Redesigning an antibody against an AlpA family phage regulatory protein

The starting design is an antibody Fv that sits against helices and loops of an AlpA family phage regulatory protein from Comamonadaceae. All structures and binding effects here come from computation, not measurement.

Target: MAIVIVKKTAAPTQAVTPSQSKRTTGHAKPLPIDTSALLKPGRLKPGHLMTLFGISHSTLYARRATGLIPPPDLKEYGRPLWFTSTIAPFFGVKE

Starting design: VH: QVQLQESGPGLVAPSQSLSITCTVSGFSLALSGINWVRQPPGKGLEWLGMIYINGDTDYNSALKSRLSISKDNSKSQVFLKMNSLHTDDTARYYCARFPLRNLDYWGQGTTLTVSS VL: DIVLTQSPASLSASVGETVTITCRASGNIGYNLAWYQQKQGKSPQLLVYSASLLADGVPSRFSGSGSGTQYSLKINSLQPEDFGSYYCQHKSYNSITFGGGTKLEIK

Computed backbone of the complex, before any changes:
């Protein structure tokens, strides 16, 4: 049985998820973003990483714990944030 | 759904220039980078260069003086140009999409033969 | 300036066997390593990224491991479709490097 790569149309770098309505409860939800946001300085929330990497909240935290996703650059009111410069090297943006 | 397809001249004489086009569909060049990779017959993979989403480029240092990569986002096309061709440039040329520090989708490749 | 050295350059194995292919980096590359499969006459296909994460649709008999300078791709219970060439790959800030490849042939 051959490896048939790409049964899915979505890739991690272009995690074009449907826009989500505003959310007010529970675990962080996916937030709308695409890789063009990584071209400028900014701060990313867990929901942005979920969308960019194409992963669930639980997968995000598992990968943070193992170092596959870098540690947050800062916390704001106890919530983790990443600079766009920290995440950009994973995508089609020059370091 | 994501697809990349290379097209090029097939056969080129030494000292001439190569121009290969990568046409993409199912994603946007404004949101993904593209790499060029070649493979001489019976040999391994050699990275040539890439173009980032903002149009910046990086090239294989050994080939940098002969390479140029550009794109037209509105046409969904990426262009590879290589000058001063030599018979050692005979290879299959691929374009591939860049996410997560890897190449997740590849075109089928196009063969270039450099011969008199 | 990272050099990736794959070993072995070739190996023969039977269907049902388990094989391991290695990739050594000339310096610490963390988890920044991918594996590709290329069947004869076909384009490379991504198998593993970030050293250990399977690409979508890749069978679980494939697994990647390693960190630092030593990495492995393990194929449990080889199937006929697994024969071909395998390449490791690293991305530095301004370049991509491939290993020299490992050809896996049916015994």
């Amino acid at each position: 049985m051959a490896i048939v790569i790409v049964k899915k149309t979505a890739a991690p770098t272009q995690a074009v998820t449907p826009s989500q309505s505003k959310r007010t409860t529970g675990h962080a939800k996916p937030l709308p973003i695409d890789t063009s946001a990584l071209l400028k300085p900014g701060r990313l929330k867990p929901g942005h990483l979920m969308t960019l990497f194409g992963i669930s909240h639980s997968t995000l935290y598992a990968r943070r714990a193992t170092g596959l996703i870098p540690p947050p650059d800062l916390k704001e009111y106890g919530r983790p944030l990443w600079f766009t410069s920290t995440i950009a090297p994973f995508f089609g943006v020059k370091e | 759904q994501v697809q990349l397809q290379e097209s090029g001249p097939g056969l080129v004489a030494p000292s001439q220039s190569l121009s290969i086009t990568c046409t993409v569909s199912g994603f946007s060049l404004a949101l993904s980078g593209i790499n060029w990779v070649r493979q001489p017959p019976g040999k391994g993979l050699e990275w040539l260069g890439m173009i980032y989403i903002n149009g910046d480029t990086d090239y294989n240092s050994a080939l940098k003086s002969r390479l140029s990569i550009s794109k037209d986002n509105s046409k969904s096309q990426v262009f590879l140009k290589m000058n001063s061709l030599h018979t050692d440039d005979t290879a299959r040329y691929y374009c591939a999409r860049f996410p997560l520090r890897n190449l997740d989708y590849w075109g089928q490749g196009t063969t270039l033969t450099v011969s008199s | 300036d990272i050099v990736l050295t794959q070993s072995p350059a070739s190996l023969s194995a039977s269907v049902g066997e388990t094989v391991t292919i290695t990739c050594r980096a000339s310096g610490n590359i963390g988890y920044n390593l991918a594996w590709y499969q290329q069947k004869q006459g076909k384009s490379p296909q991504l198998l593993v990224y970030s050293a250990s994460l399977l690409a979508d649709g890749v069978p679980s008999r494939f697994s990647g491991s390693g960190s630092g300078t030593q990495y492995s791709l393990k194929i449990n219970s080889l199937q006929p479709e697994d024969f071909g060439s395998y390449y490791c790959q690293h991305k530095s800030y301004n370049s991509i490097t491939f290993g020299g490849g490992t050809k896996l042939e049916i015994k």

H: and L: mark the antibody's heavy and light chains, each numbered sequentially, and residues without a prefix belong to the target.

The heavy chain makes most of the contact. H:L31 lies against D34 and S36, H:Y52 and H:I53 cover the loop around G92 and V93, and H:D58 forms a salt bridge with K94. In CDR-H3, H:F98, H:L100 and H:R101 meet a hydrophobic patch comprising F53, F90 and F91. The light chain reaches R63, L68 and E95.

Suppose we introduce H:I53→L, H:L100→Q and H:R101→I: what happens to binding? It is predicted to fall sharply, and the variant finds no reliable pose. H:I53 nestled among T35, L39, G92 and V93, while H:L100 and H:R101 both lay against F90. Reshaping CDR-H2 and CDR-H3 together may disturb too much, but no single change can be blamed.

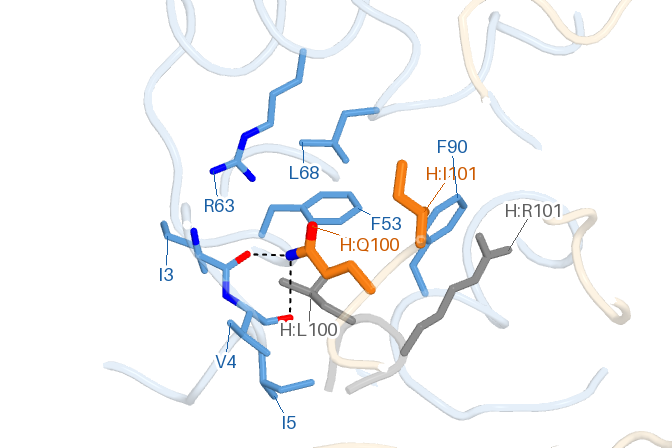
H:L100→Q and H:R101→I near F53 and F90, with old side chains in gray, new ones in orange and target residues in blue. Each close-up shows one of several predicted models, with close polar atoms joined by dashes; some don't hold up in repeat predictions, and the text doesn't count them.

What is the predicted effect of H:S28→Q, H:D104→N and H:Y105→R? Negative, and strongly so, with no convincing placement on the target. None of these residues had a lasting target contact, so contacts don't explain the loss. The changes at the base of CDR-H3 might alter how that loop is held.

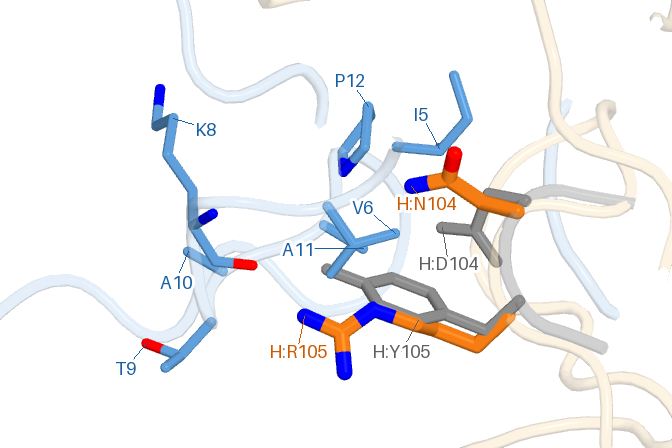
H:Y105→R and H:D104→N, overlaid on the earlier pose, with the target's K8 to P12.

Which direction does affinity move with H:L100→Q and L:Y49→F? Nowhere much, in the prediction, so the starting design remains the running best. The pose shifts, and glutamine keeps leucine's contact with F53 and F91 while losing the packing and backbone hydrogen bond with F90. Framework position L:49 only grazes R63 with either ring. A polar side chain therefore seems tolerable at H:100.

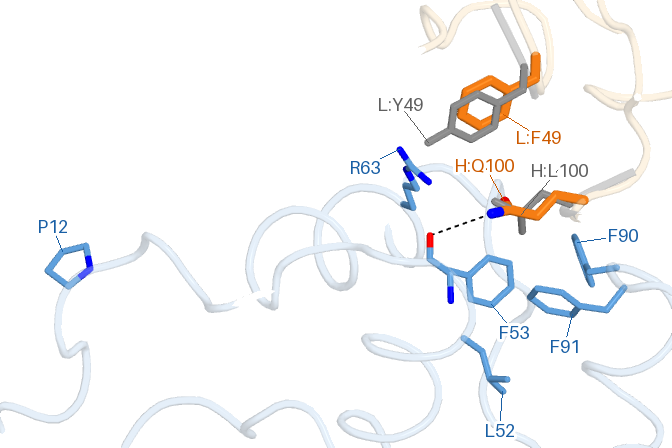
H:L100→Q and L:Y49→F with target residues including F53, R63, F90 and F91.

If we introduce H:Y52→L and L:S50→M, does binding go down? Yes, the modelled drop is steep, and no dependable pose emerges. H:Y52 lay along G92, V93 and K94, a stretch that leucine may cover less well than a broad ring. Methionine could also crowd L68, which L:S50 only brushed.

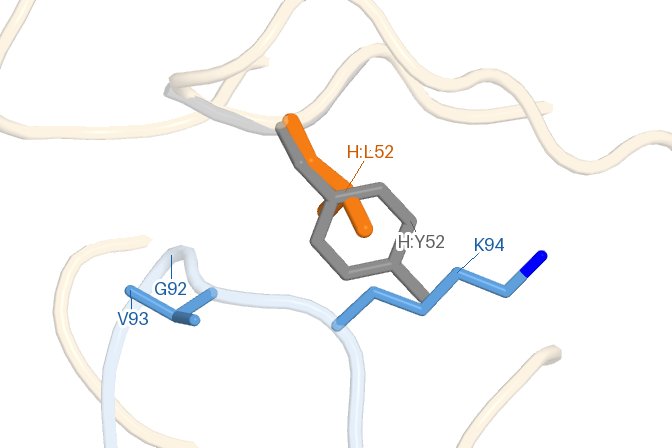
H:Y52→L, overlaid on the earlier pose, beside G92, V93 and K94.

Does binding get worse or better with H:F27→L, L:L53→Y and L:Y93→F? Much worse, the prediction says, and the arrangement of the complex becomes uncertain. L:L53 rested on R63 and L68, where tyrosine may be too bulky. L:Y93, which lay against E95, loses its hydroxyl, and H:F27 had no regular contact but may support CDR-H1. Any of them could be responsible.

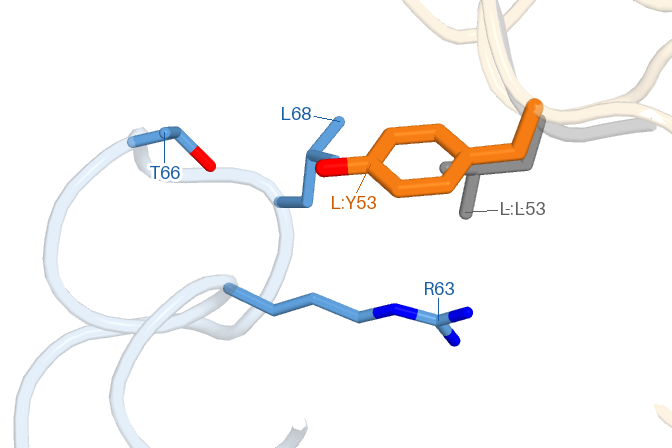
L:L53→Y, overlaid on the earlier pose, near R63, T66 and L68.

What happens to binding when we make H:G33→A? Predicted binding increases greatly, and this variant becomes the running best. Glycine in CDR-H1 hardly reached G92, whereas alanine packs against it in a shifted pose. Because G92 has no side chain, a methyl group can approach its backbone closely, plausibly filling a gap. Alanine may also stiffen the antibody loop. This change comes alone, so the credit is its own.

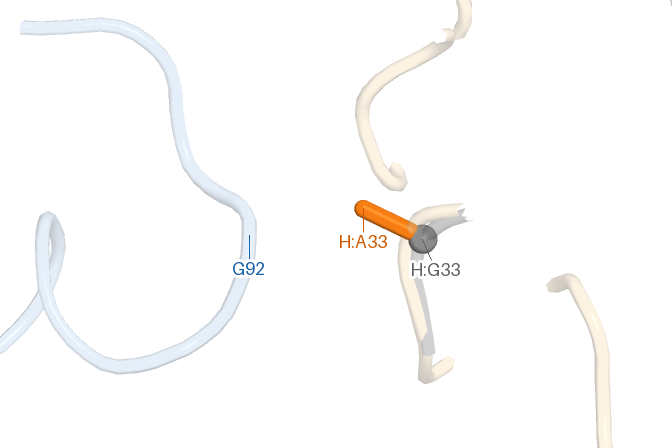
H:G33→A next to the target's G92.

How would one word sum up the effect of H:L31→Y and H:L100→F? Negative: the computed loss is large, and the variant has no well-defined pose. H:L31 lay on D34 and S36 with its backbone hydrogen-bonded to T35, and H:L100 fitted against F53, F90 and F91. Aromatic rings might seem natural partners for those phenylalanines, but one or both sites may lack the room.

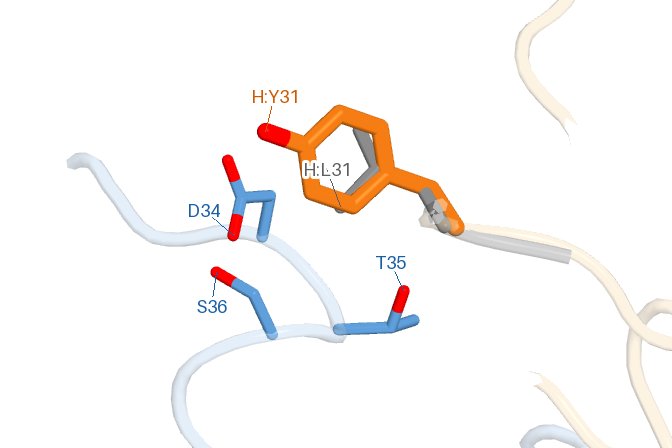
H:L31→Y beside D34, T35 and S36.

Which way do H:I53→N, L:Y31→F and L:S50→I push affinity? Far downward in the model, with no trustworthy pose. Asparagine puts a polar amide where isoleucine met the greasy L39 and V93, which is probably unfavorable. The light-chain changes both border L68, removing one hydroxyl and replacing a small serine with a branched side chain, and may contribute too.

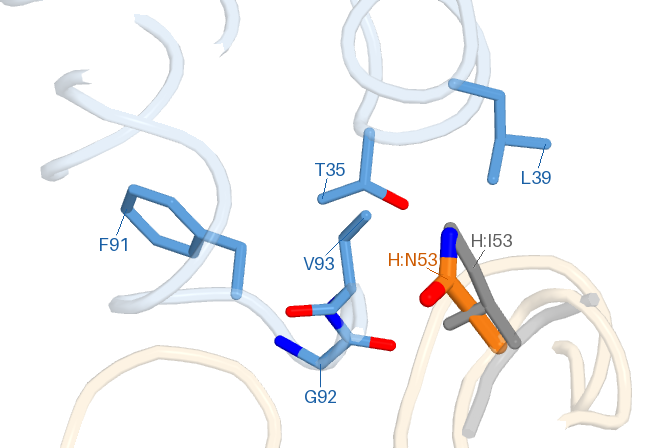
H:I53→N, overlaid on the earlier pose, among T35, L39, F91, G92 and V93.

So with H:S32→N and H:N54→A, does binding drop? No, it is predicted to rise, and both changes join the running best. H:32 has no sustained target contact before or after, and alanine at H:54 only skims L39, where asparagine packed against it. These contacts don't account for the gain. The pose shifts, so the loops may simply settle better.

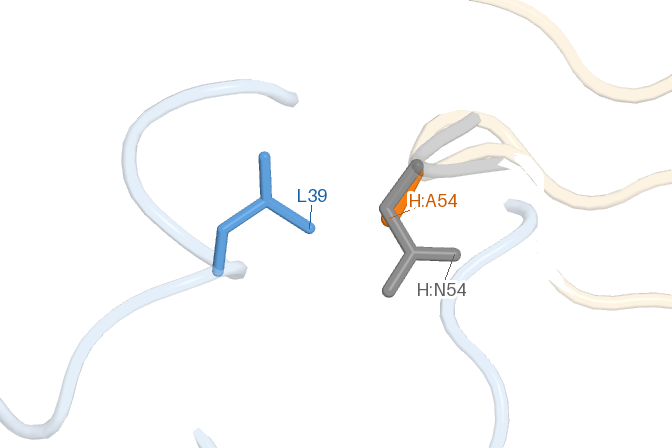
H:N54→A near L39, with the old binder overlaid on the new pose.

Is binding better or worse with H:I53→V? Worse, most likely, according to the prediction. Valine keeps the backbone hydrogen bond to G92 and the packing on G92 and V93, but no longer reaches T35 or L39. The pose moves, and a backbone hydrogen bond from H:T57 to K94 disappears too. Isoleucine's extra carbon appears to bridge the target's helix and loop, and isoleucine stays.

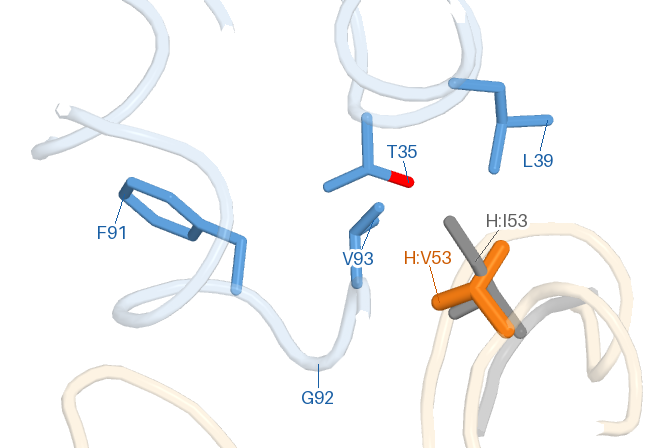
H:I53→V with T35, L39, F91, G92 and V93.

Say we introduce H:D56→N and H:D58→G: what becomes of binding? The prediction is a large decrease, with no settled pose. H:D56 lay against K94 and H:D58 formed the salt bridge with it. Removing both negative charges leaves that lysine without its acidic partners, a likely cause, though glycine could also loosen the antibody backbone.

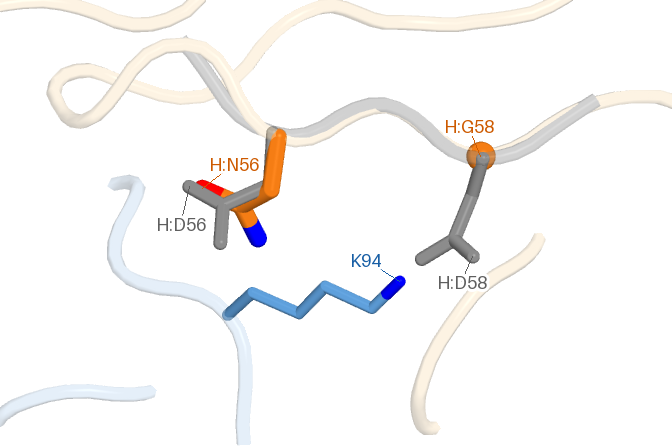
H:D56→N and H:D58→G, overlaid on the earlier pose, around K94.

What is the effect, of H:P99→H, H:L100→E and L:Y31→D? Positive, as modelled, and all three are carried into the running best. In a shifted pose, histidine packs on F91, where proline had only brushed F90. Glutamate no longer packs on F90 but keeps the backbone hydrogen bond to it and still lies against F53 and F91, presumably through its methylene groups. L:D31 retains L68 while giving up tyrosine's contact with G67 and hydrogen bond to the T66 backbone. The new histidine contact could explain the gain, but no variant isolates it.

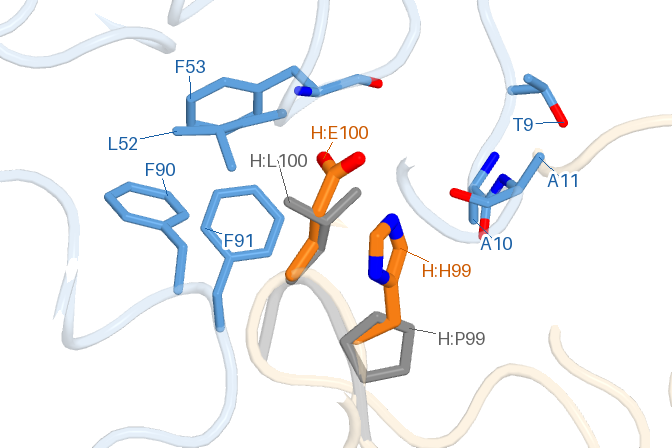
H:L100→E and H:P99→H with target residues including F53, F90 and F91.

Where does affinity go with H:Y52→E and L:Y49→D? Steeply downward, by prediction, and the binder cannot be placed with confidence. Glutamate takes away the ring lying along G92 to K94. By this stage L:Y49 hydrogen-bonds to R63, and aspartate may be too short to do so. Putting acids near K94 and R63 sounds attractive, but charge seems not to replace shape and reach here.

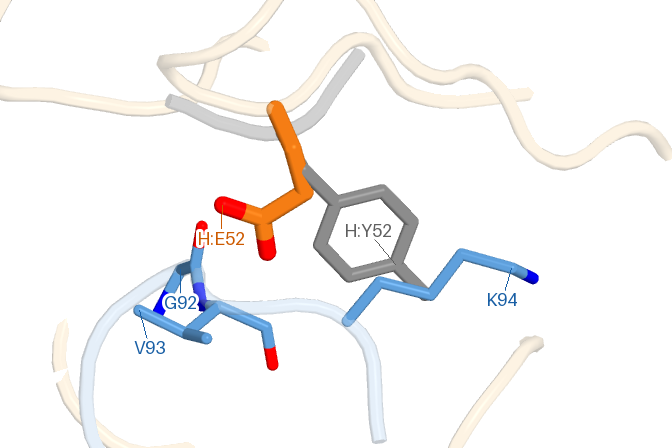
H:Y52→E, overlaid on the earlier pose, beside G92, V93 and K94.

If we make H:Y52→K, H:D58→P and H:D104→W, does binding fall? Yes, predicted binding falls a long way, leaving no credible pose. Lysine replaces the ring with a positive charge near K94, just as proline removes the salt bridge to it, so repulsion is plausible. H:D104 had no consistent target contact, and any effect of tryptophan there may be indirect.

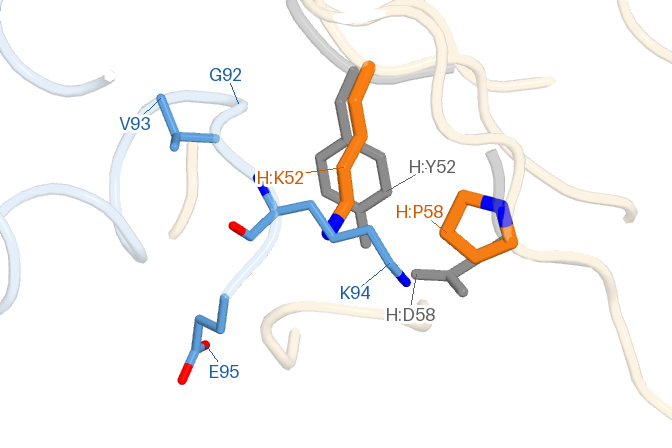
H:Y52→K and H:D58→P, overlaid on the earlier pose, near G92 to E95.

Do H:L31→Q and L:Y49→T make binding worse or better? Worse is the computed answer, so neither is kept. Glutamine gains a hydrogen bond to D34 and preserves the packing there and the backbone bond to T35, but loses S36. Threonine lets go of R63 altogether. The new hydrogen bond, perhaps worth little in competition with water, apparently cannot offset those losses.

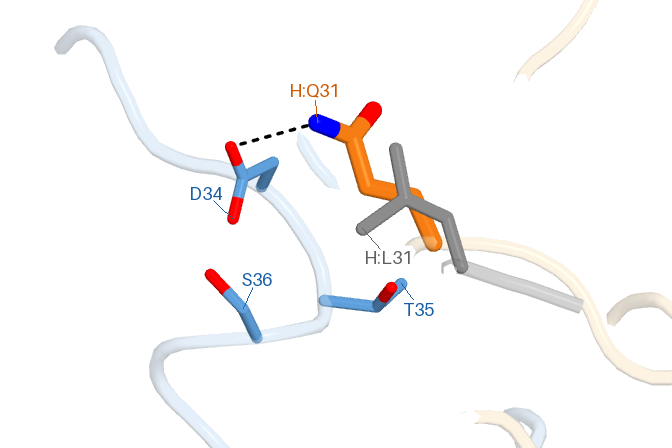
H:L31→Q beside D34, T35 and S36.

The overall best design carries H:S32→N, H:G33→A, H:N54→A, H:P99→H, H:L100→E and L:Y31→D. It is predicted to bind far better than the start, with a confidently modelled interface.

Final design: VH: QVQLQESGPGLVAPSQSLSITCTVSGFSLALNAINWVRQPPGKGLEWLGMIYIAGDTDYNSALKSRLSISKDNSKSQVFLKMNSLHTDDTARYYCARFHERNLDYWGQGTTLTVSS VL: DIVLTQSPASLSASVGETVTITCRASGNIGDNLAWYQQKQGKSPQLLVYSASLLADGVPSRFSGSGSGTQYSLKINSLQPEDFGSYYCQHKSYNSITFGGGTKLEIK

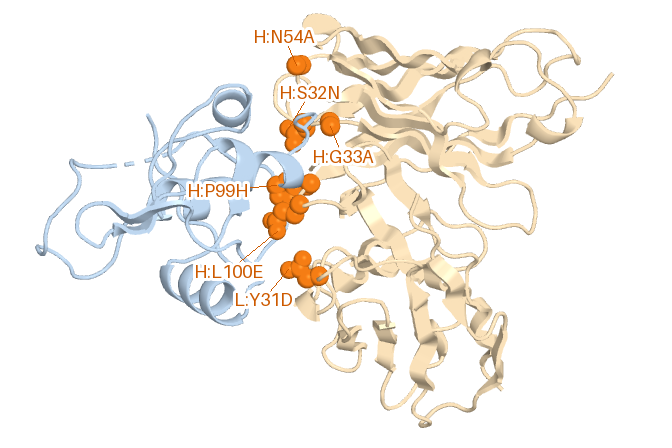
The final complex, with the target in pale blue, the binder in pale orange and side chains that differ from the start as orange spheres.

The predictions favor a binder that closely covers the target's F90 to K94 stretch. The clearest preferences, each tested alone, are alanine over glycine at H:33 against G92, and isoleucine over valine at H:53, reaching T35 and L39. Evidence from combined changes supports an aromatic ring at H:52 and acids at H:56 and H:58 around K94.

Against the phenylalanine patch, the favored design uses rings at H:98 and H:99 and backbone hydrogen bonds from H:100 and H:101 to F90. H:100 can be leucine, glutamine or glutamate, so it need not be hydrophobic. At the edges, the predictions favor keeping leucine at H:31 and L:53, and tyrosine at L:49 to reach R63.

They argue against stripping the acids from around K94 or trading away the H:52 ring, and suggest caution with extra bulk at H:31, H:100, L:50 and L:53. Even the base of CDR-H3 deserves care, since both variants that altered H:D104 fared far worse, although that residue has no steady contact with the target.